# A nanobody against Cas2: review of the interface

The target was the CRISPR-associated endoribonuclease Cas2 from Negativicutes.

Target sequence: MEFVAADERRYIVLVIYDIVDNKRRNRMVTCVERYGIRVQKSAFEAFLSKKKYERLVEETSRLIDLETDSLRIYLLADHTSVRSWGVGDRHIEDVIIF

Starting nanobody, numbered sequentially rather than by an antibody scheme: EVQLVESGGRLVRTGGSLRLSCAASGLTSSLISGSWFRQAPGKEREVVADIGISSGSPWHADFVKGRFTISRDNAKNTVYLQMNSLKPEDTAVYYCARTVLRDGRVRRHWGQGTQVTVSS

Predicted starting complex, target first:
């Protein structure tokens, strides 16, 4: 018996962090860059399956000291529009499909 | 609201084994992972192991790989840490934690800690 693979949706993920310690911040950057692109100094975007999104949340959350740092993770809706200006513009438009 | 109760910490000899348990109550649907941290005297709290509550995917810090194993029992809302081949360097207060993601914000809840002491 064969099953048709379930339609695997992908989601736009936005990660924003403020990490005070240089070593923890470097570990965060290394982590998030395995999933997508850094769009600002402390902001990252990716286009992920639900399973990869959950893994990203697990991995990033263990790198942060919540007494001194902050971490925000947004799972964006399919119809989200993005506008971008400046030198970093090239990174986002190829990843985000609206 | 969320209460975490650790148990299992005690004095053991080098090479010995322990199993830590962390039972949780008051959990929300926003739960991401359960984890163990440790803090030795004079050192910063460090993550030891983590497990995705839904995924079941474990992660272990390099300094405990091959010796410690994290696991969970979702029916009992409990996360475990099996600690084998214990060394004096493993002496610390072990804290369990639960990580939640709600409204884009990551938050963590902590237990009170359980002392693990490994004698020579």

All structures and changes in binding described here were predicted by computer, and none was measured in the lab.

## The target helix around Val57, Glu58 and Ser61

The first design swapped the binder's Ser55 to Lys in CDR2 and was computed to be strongly unfavorable. Serine had made a hydrogen bond to the target's Glu58, whereas the lysine variant could not be placed reliably on the target. Although lysine can pair with glutamate, its long chain may have been a poor fit where a short hydroxyl had sufficed. The starting sequence remained the parent, the best design so far and the basis for the next swap.

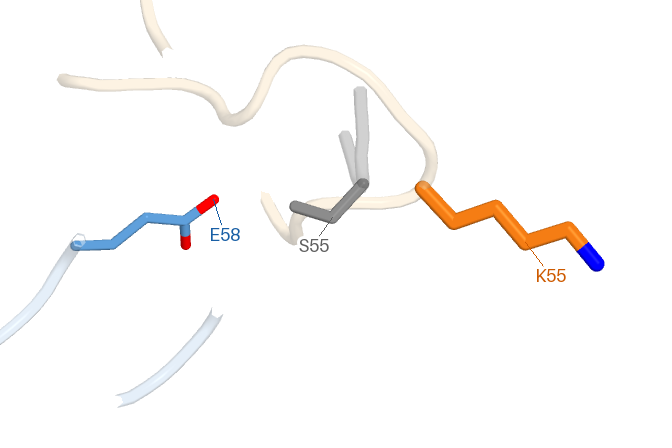
The binder's Ser55 to Lys swap beside target Glu58, with the old side chain in gray, the new one in orange and the target in blue. Only one of the repeated predictions is pictured each time, with dashes for its possible hydrogen bonds; the text counts only contacts that most of the models share.

In CDR3, Leu101 to Phe was also computed to be far less favorable than the parent. Leucine had rested against the target's Val57 in the helix and Ile73 in a strand, and with phenylalanine no dependable complex emerged. Both side chains are hydrophobic, so the size or shape of the ring was the likelier problem.

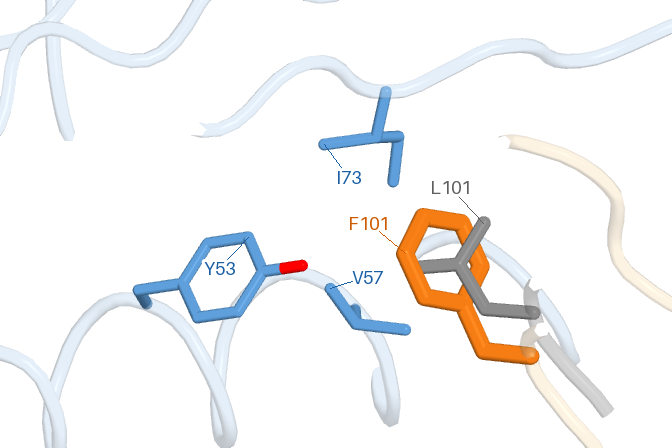
Leu101 to Phe on the binder, with target Tyr53, Val57 and Ile73.

A large unfavorable change was computed for Ile32 to Thr in CDR1. Isoleucine had lain against the target's Val57 and Glu58, and the variant's position was uncertain. Threonine keeps the branch near the backbone but is shorter and more polar, which probably made it a poorer cover for this part of the helix.

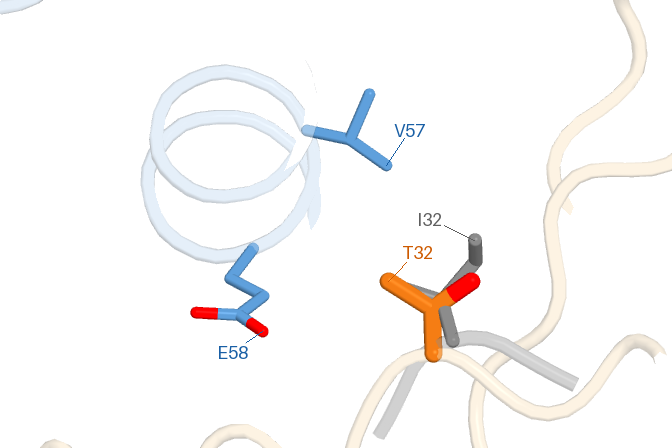
The binder's Ile32 to Thr swap near target Val57 and Glu58.

Ile32 to Leu, at the same binder position, was computed to be highly unfavorable too. No trustworthy model showed what became of the contacts with target Val57 and Glu58. Since leucine matches isoleucine in size and is similarly nonpolar, the result suggested that the branching pattern mattered.

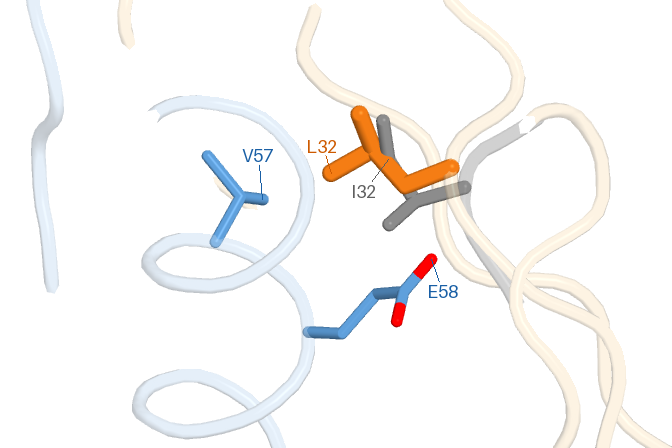
Ile32 to Leu on the binder, shown with target Val57 and Glu58.

The design carrying Thr99 to Asp in CDR3 was computed to be much less favorable. Threonine had only grazed the target's Ser61, so that contact hardly explained why the variant lacked a clear binding mode. One possibility was the cost of placing a charge where water had limited access.

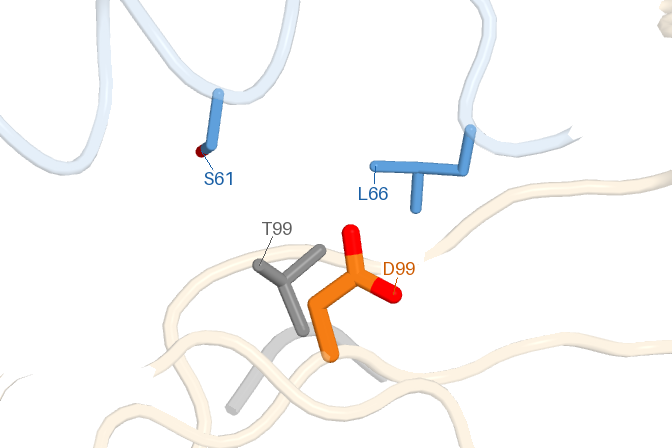
The binder's Thr99 to Asp swap with target Ser61 and Leu66.

Swapping Ser33 to Thr in CDR1 was computed to be favorable. Serine had made no consistent contact with the target, while threonine sat against its Glu58. The added methyl group plausibly filled a little space along the helix without sacrificing the hydroxyl. Elsewhere, the binder's Asp50 stopped packing against target Arg62, though their salt bridge remained. This design became the parent, and Thr33 was carried forward.

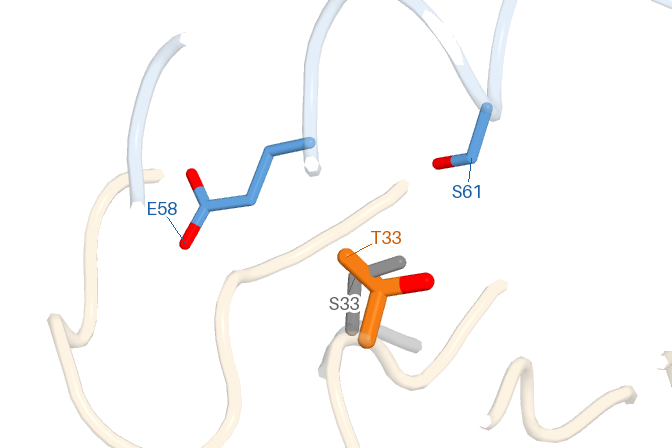
Ser33 to Thr on the binder, beside target Glu58 and Ser61.

## The strand edge at the target's Ile73

Gly104 to Tyr in CDR3 was computed to be about neutral. The main-chain hydrogen bond to the backbone of target Ile73 survived, and the new ring leaned on target Tyr74. The position evidently had room for a large side chain, but the added contact brought no clear predicted gain, and the parent kept its glycine.

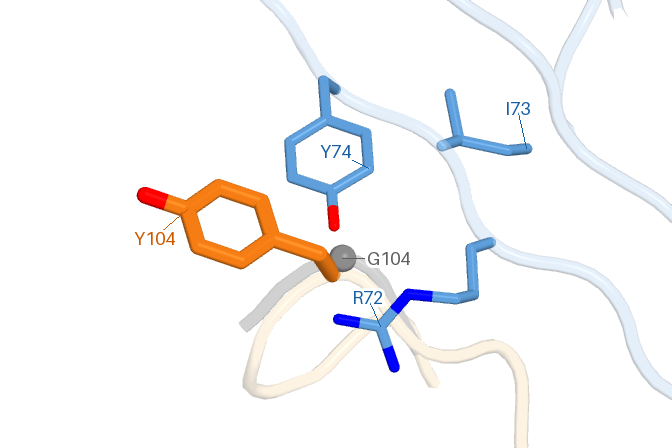
The binder's Gly104 to Tyr swap with target Arg72, Ile73 and Tyr74.

## The target's Glu58 and the neighboring hydrophobic patch

In CDR2, Ser55 to Asp was computed to be sharply unfavorable. The parent's serine had hydrogen-bonded to target Glu58, and the variant had no convincing placement. Aspartate normally cannot donate a hydrogen bond from its side chain, and it probably repelled the glutamate as well.

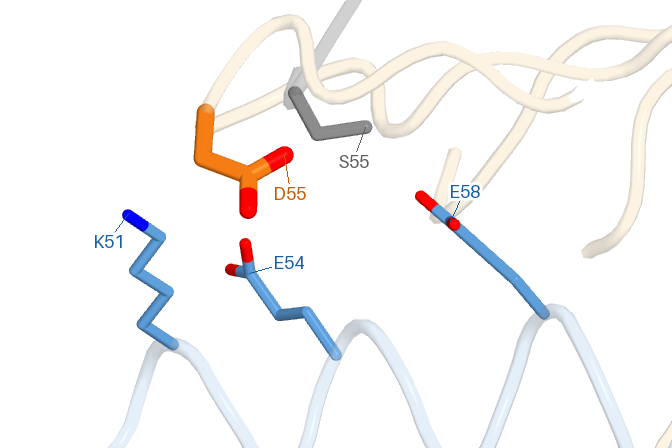
Ser55 to Asp on the binder, with target Lys51, Glu54 and Glu58.

Another CDR2 design, Gly52 to Leu, was computed to be far less favorable than the parent. Glycine had made only glancing contact with target Glu58, and the leucine complex was too uncertain to interpret. A bulky side chain may have crowded the helix or disturbed the shape of the binder's loop.

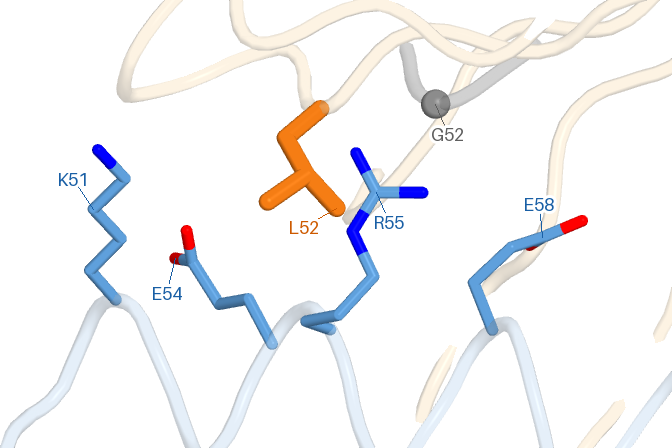
The binder's Gly52 to Leu swap near target Lys51, Glu54, Arg55 and Glu58.

For Leu101 to Val in CDR3, the computed effect was strongly unfavorable. Valine still touched the target's Val57 and Ile73, but the surroundings shifted. The binder's Ile32 gained contact with target Glu54, and its Val106 with target Ile73. Meanwhile, Val106 lost its backbone hydrogen bond to target Leu71, and the binder's Asp50 came close to the like-charged target Glu58. The shorter side chain may have reached the patch only by shifting the binder, at the expense of strand pairing. Taken with the phenylalanine result, this pointed to a close fit for leucine.

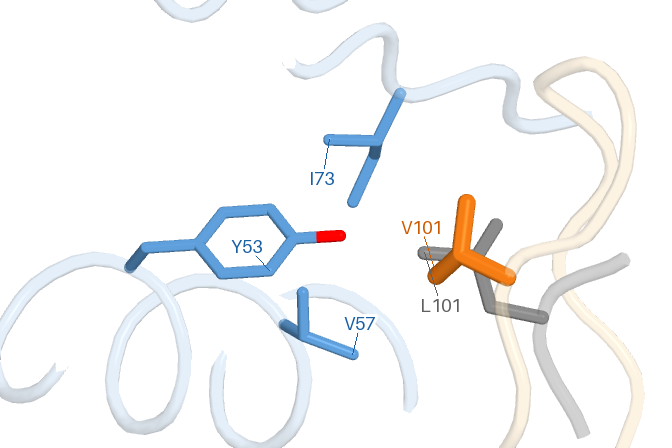
Leu101 to Val on the binder, with target Tyr53, Val57 and Ile73.

The binder's Ser55 to Asn swap was computed to be unfavorable, though less so than lysine or aspartate there. Asparagine kept a hydrogen bond to target Glu58, and the binder's framework residue Val47 gained contact with target Arg62. These contacts did not explain the decline, although the larger amide may have made the bond with poorer geometry.

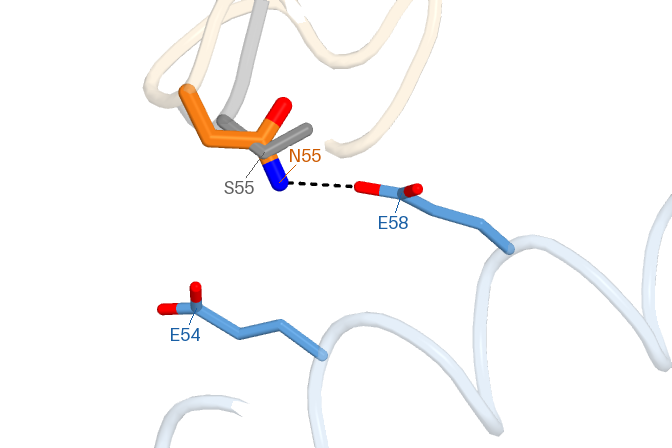
The binder's Ser55 to Asn swap beside target Glu54 and Glu58.

With Ser55 to Arg, the design was computed to be much less favorable. In place of the binder's hydrogen bond to target Glu58, there was no reliable arrangement to inspect. As with lysine, a complementary charge apparently could not compensate for a long side chain.

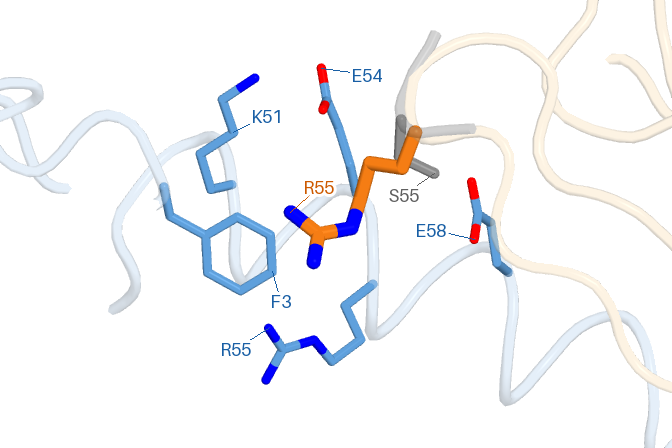
Ser55 to Arg on the binder, with target Phe3, Lys51, Glu54, Arg55 and Glu58.

## The strand at the target's Tyr74

Gly104 to Asn in CDR3 was computed to be favorable. Asparagine preserved the backbone hydrogen bond with target Ile73 and added contact with target Tyr74. Tyrosine had done the same without a gain, so the contact alone was not the explanation. A compact, neutral side chain may have steadied the loop while suiting its backbone shape, since asparagine tolerates some conformations typical of glycine. The new parent carried both Thr33 and Asn104.

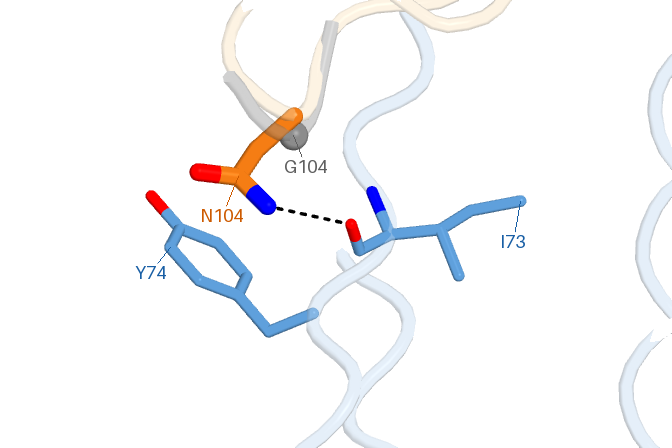
The binder's Gly104 to Asn swap with target Ile73 and Tyr74.

## The CDR2 hydrogen bond to the target's Glu58

Tried on this parent, Ser55 to Asp was again computed to be highly unfavorable. Serine had still been bonded to target Glu58, and aspartate once more left the binder's position unresolved. The change in CDR3 did not appear to offset putting an acid in place of a hydrogen-bond donor.

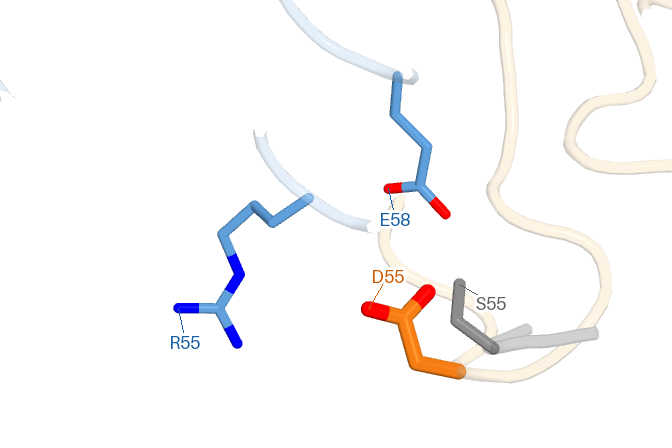
Ser55 to Asp on the binder, near target Arg55 and Glu58.

Essentially no change was computed for the binder's Ser55 to Thr swap. Threonine retained the hydrogen bond to target Glu58, and the binder's Arg108 gained one to the backbone of target Ile64. Threonine's tolerance here, unlike that of the charged residues or asparagine, suggested a preference for a short side chain bearing a hydroxyl. The parent kept Ser55.

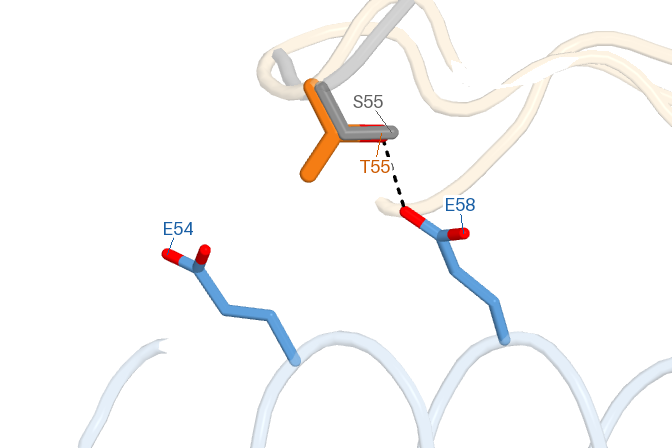
The binder's Ser55 to Thr swap with target Glu54 and Glu58.

## CDR3 along the target strand and the Leu66 loop

Val106 to Thr in CDR3 was computed to be strongly unfavorable. Valine had both paired its backbone with target Leu71 and packed against that residue, while the threonine design yielded no credible complex. The two side chains have nearly the same shape, so the likely cost was a hydroxyl replacing a methyl group on a hydrophobic surface.

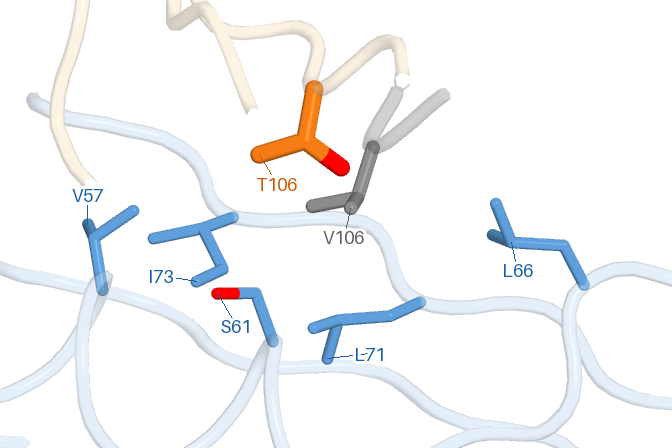
Val106 to Thr on the binder, with target Val57, Ser61, Leu66, Leu71 and Ile73.

Changing the binder's Asn104 to Glu was computed to be far less favorable than the parent. Glutamate kept the backbone bond to target Ile73 and the contact with target Tyr74, and it added packing against Ile73. The contacts therefore did not account for the loss. A negative charge may have been costly beside these largely nonpolar residues.

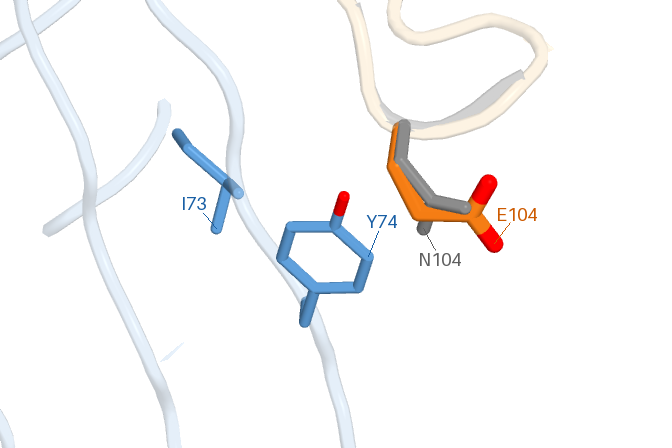
The binder's Asn104 to Glu swap beside target Ile73 and Tyr74.

An unfavorable effect was computed for Arg108 to Met in CDR3. Methionine still lay against target Leu66 but lost arginine's hydrogen bond to the backbone of target Ser61. Contacts along the helix also rearranged. The binder's Ile32 reached target Ser61, its Thr33 moved from target Glu58 to Arg62, its Ser55 gained a backbone hydrogen bond to target Glu58, and its Trp59 left target Arg62. Arginine's polar tip may have helped hold the binder in register.

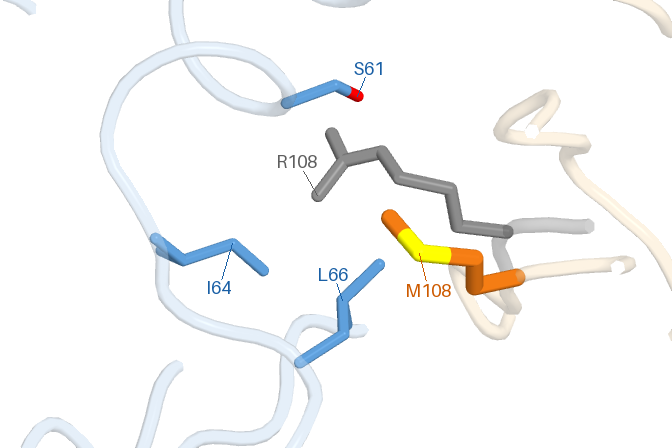
Arg108 to Met on the binder, with target Ser61, Ile64 and Leu66.

Arg108 to Asn at the same binder position was computed to be unfavorable by a wide margin. The variant could not be positioned with confidence. Asparagine was probably too short to reproduce either the bond to target Ser61 or the packing against target Leu66, which would explain why it fared worse than methionine.

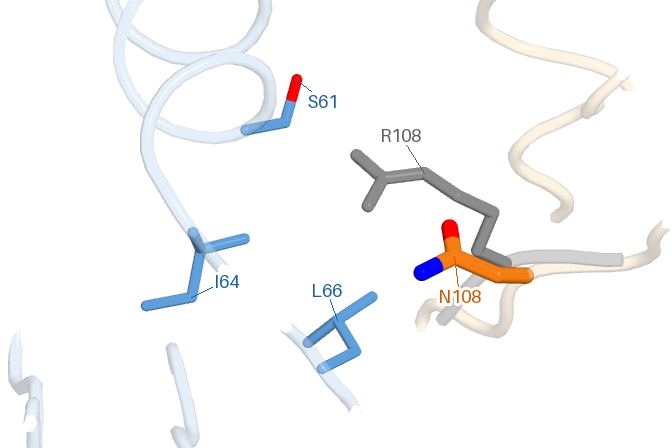
The binder's Arg108 to Asn variant laid onto the parent's pose, with target Ser61, Ile64 and Leu66.

## The whole interface

The best design combined Ser33 to Thr with Gly104 to Asn. It was computed to be far more favorable than the starting nanobody, although its interface was predicted with only moderate confidence.

Final sequence: EVQLVESGGRLVRTGGSLRLSCAASGLTSSLITGSWFRQAPGKEREVVADIGISSGSPWHADFVKGRFTISRDNAKNTVYLQMNSLKPEDTAVYYCARTVLRDNRVRRHWGQGTQVTVSS

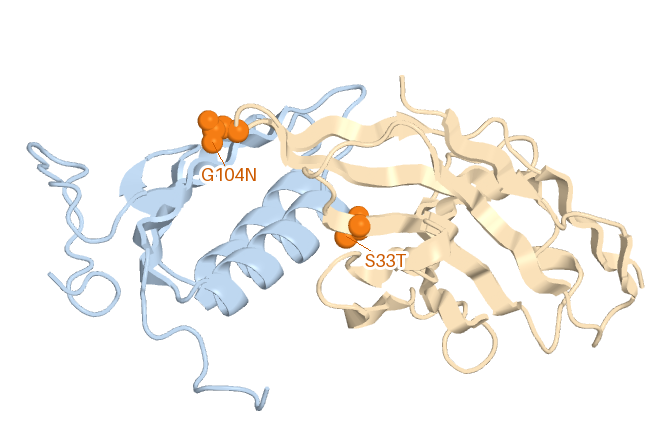
The final complex, with the target in pale blue, the binder in pale orange and the side chains that differ from the start as orange spheres.

Along the target helix, the predictions favored closely fitted side chains: the binder's Ile32 against target Val57 and Glu58, its Thr33 against Glu58, and serine or threonine at binder position 55 to hydrogen-bond with that glutamate. The binder's Asp50 and Trp59 engaged target Arg62, and its Arg105 lay against target Arg72 despite their like charges, but these three positions were never varied.

Along the target strand, the predictions favored backbone pairing from binder positions 104 and 106 to target Ile73 and Leu71, with a neutral asparagine at the first and a nonpolar valine at the second. They also favored the binder's Leu101 against target Ile73, and its Arg108, which was long enough to touch target Leu66 while bonding to the backbone of target Ser61.

On the binder, the predictions argued against either charge at position 55, acids at 99 and 104, bulk at 52, a hydroxyl at 32 or 106, and shorter side chains at 108. Even conservative hydrophobic swaps at 32 and 101 were computed to be costly. Both predicted gains came from modestly enlarging a small residue with an uncharged side chain next to an existing contact.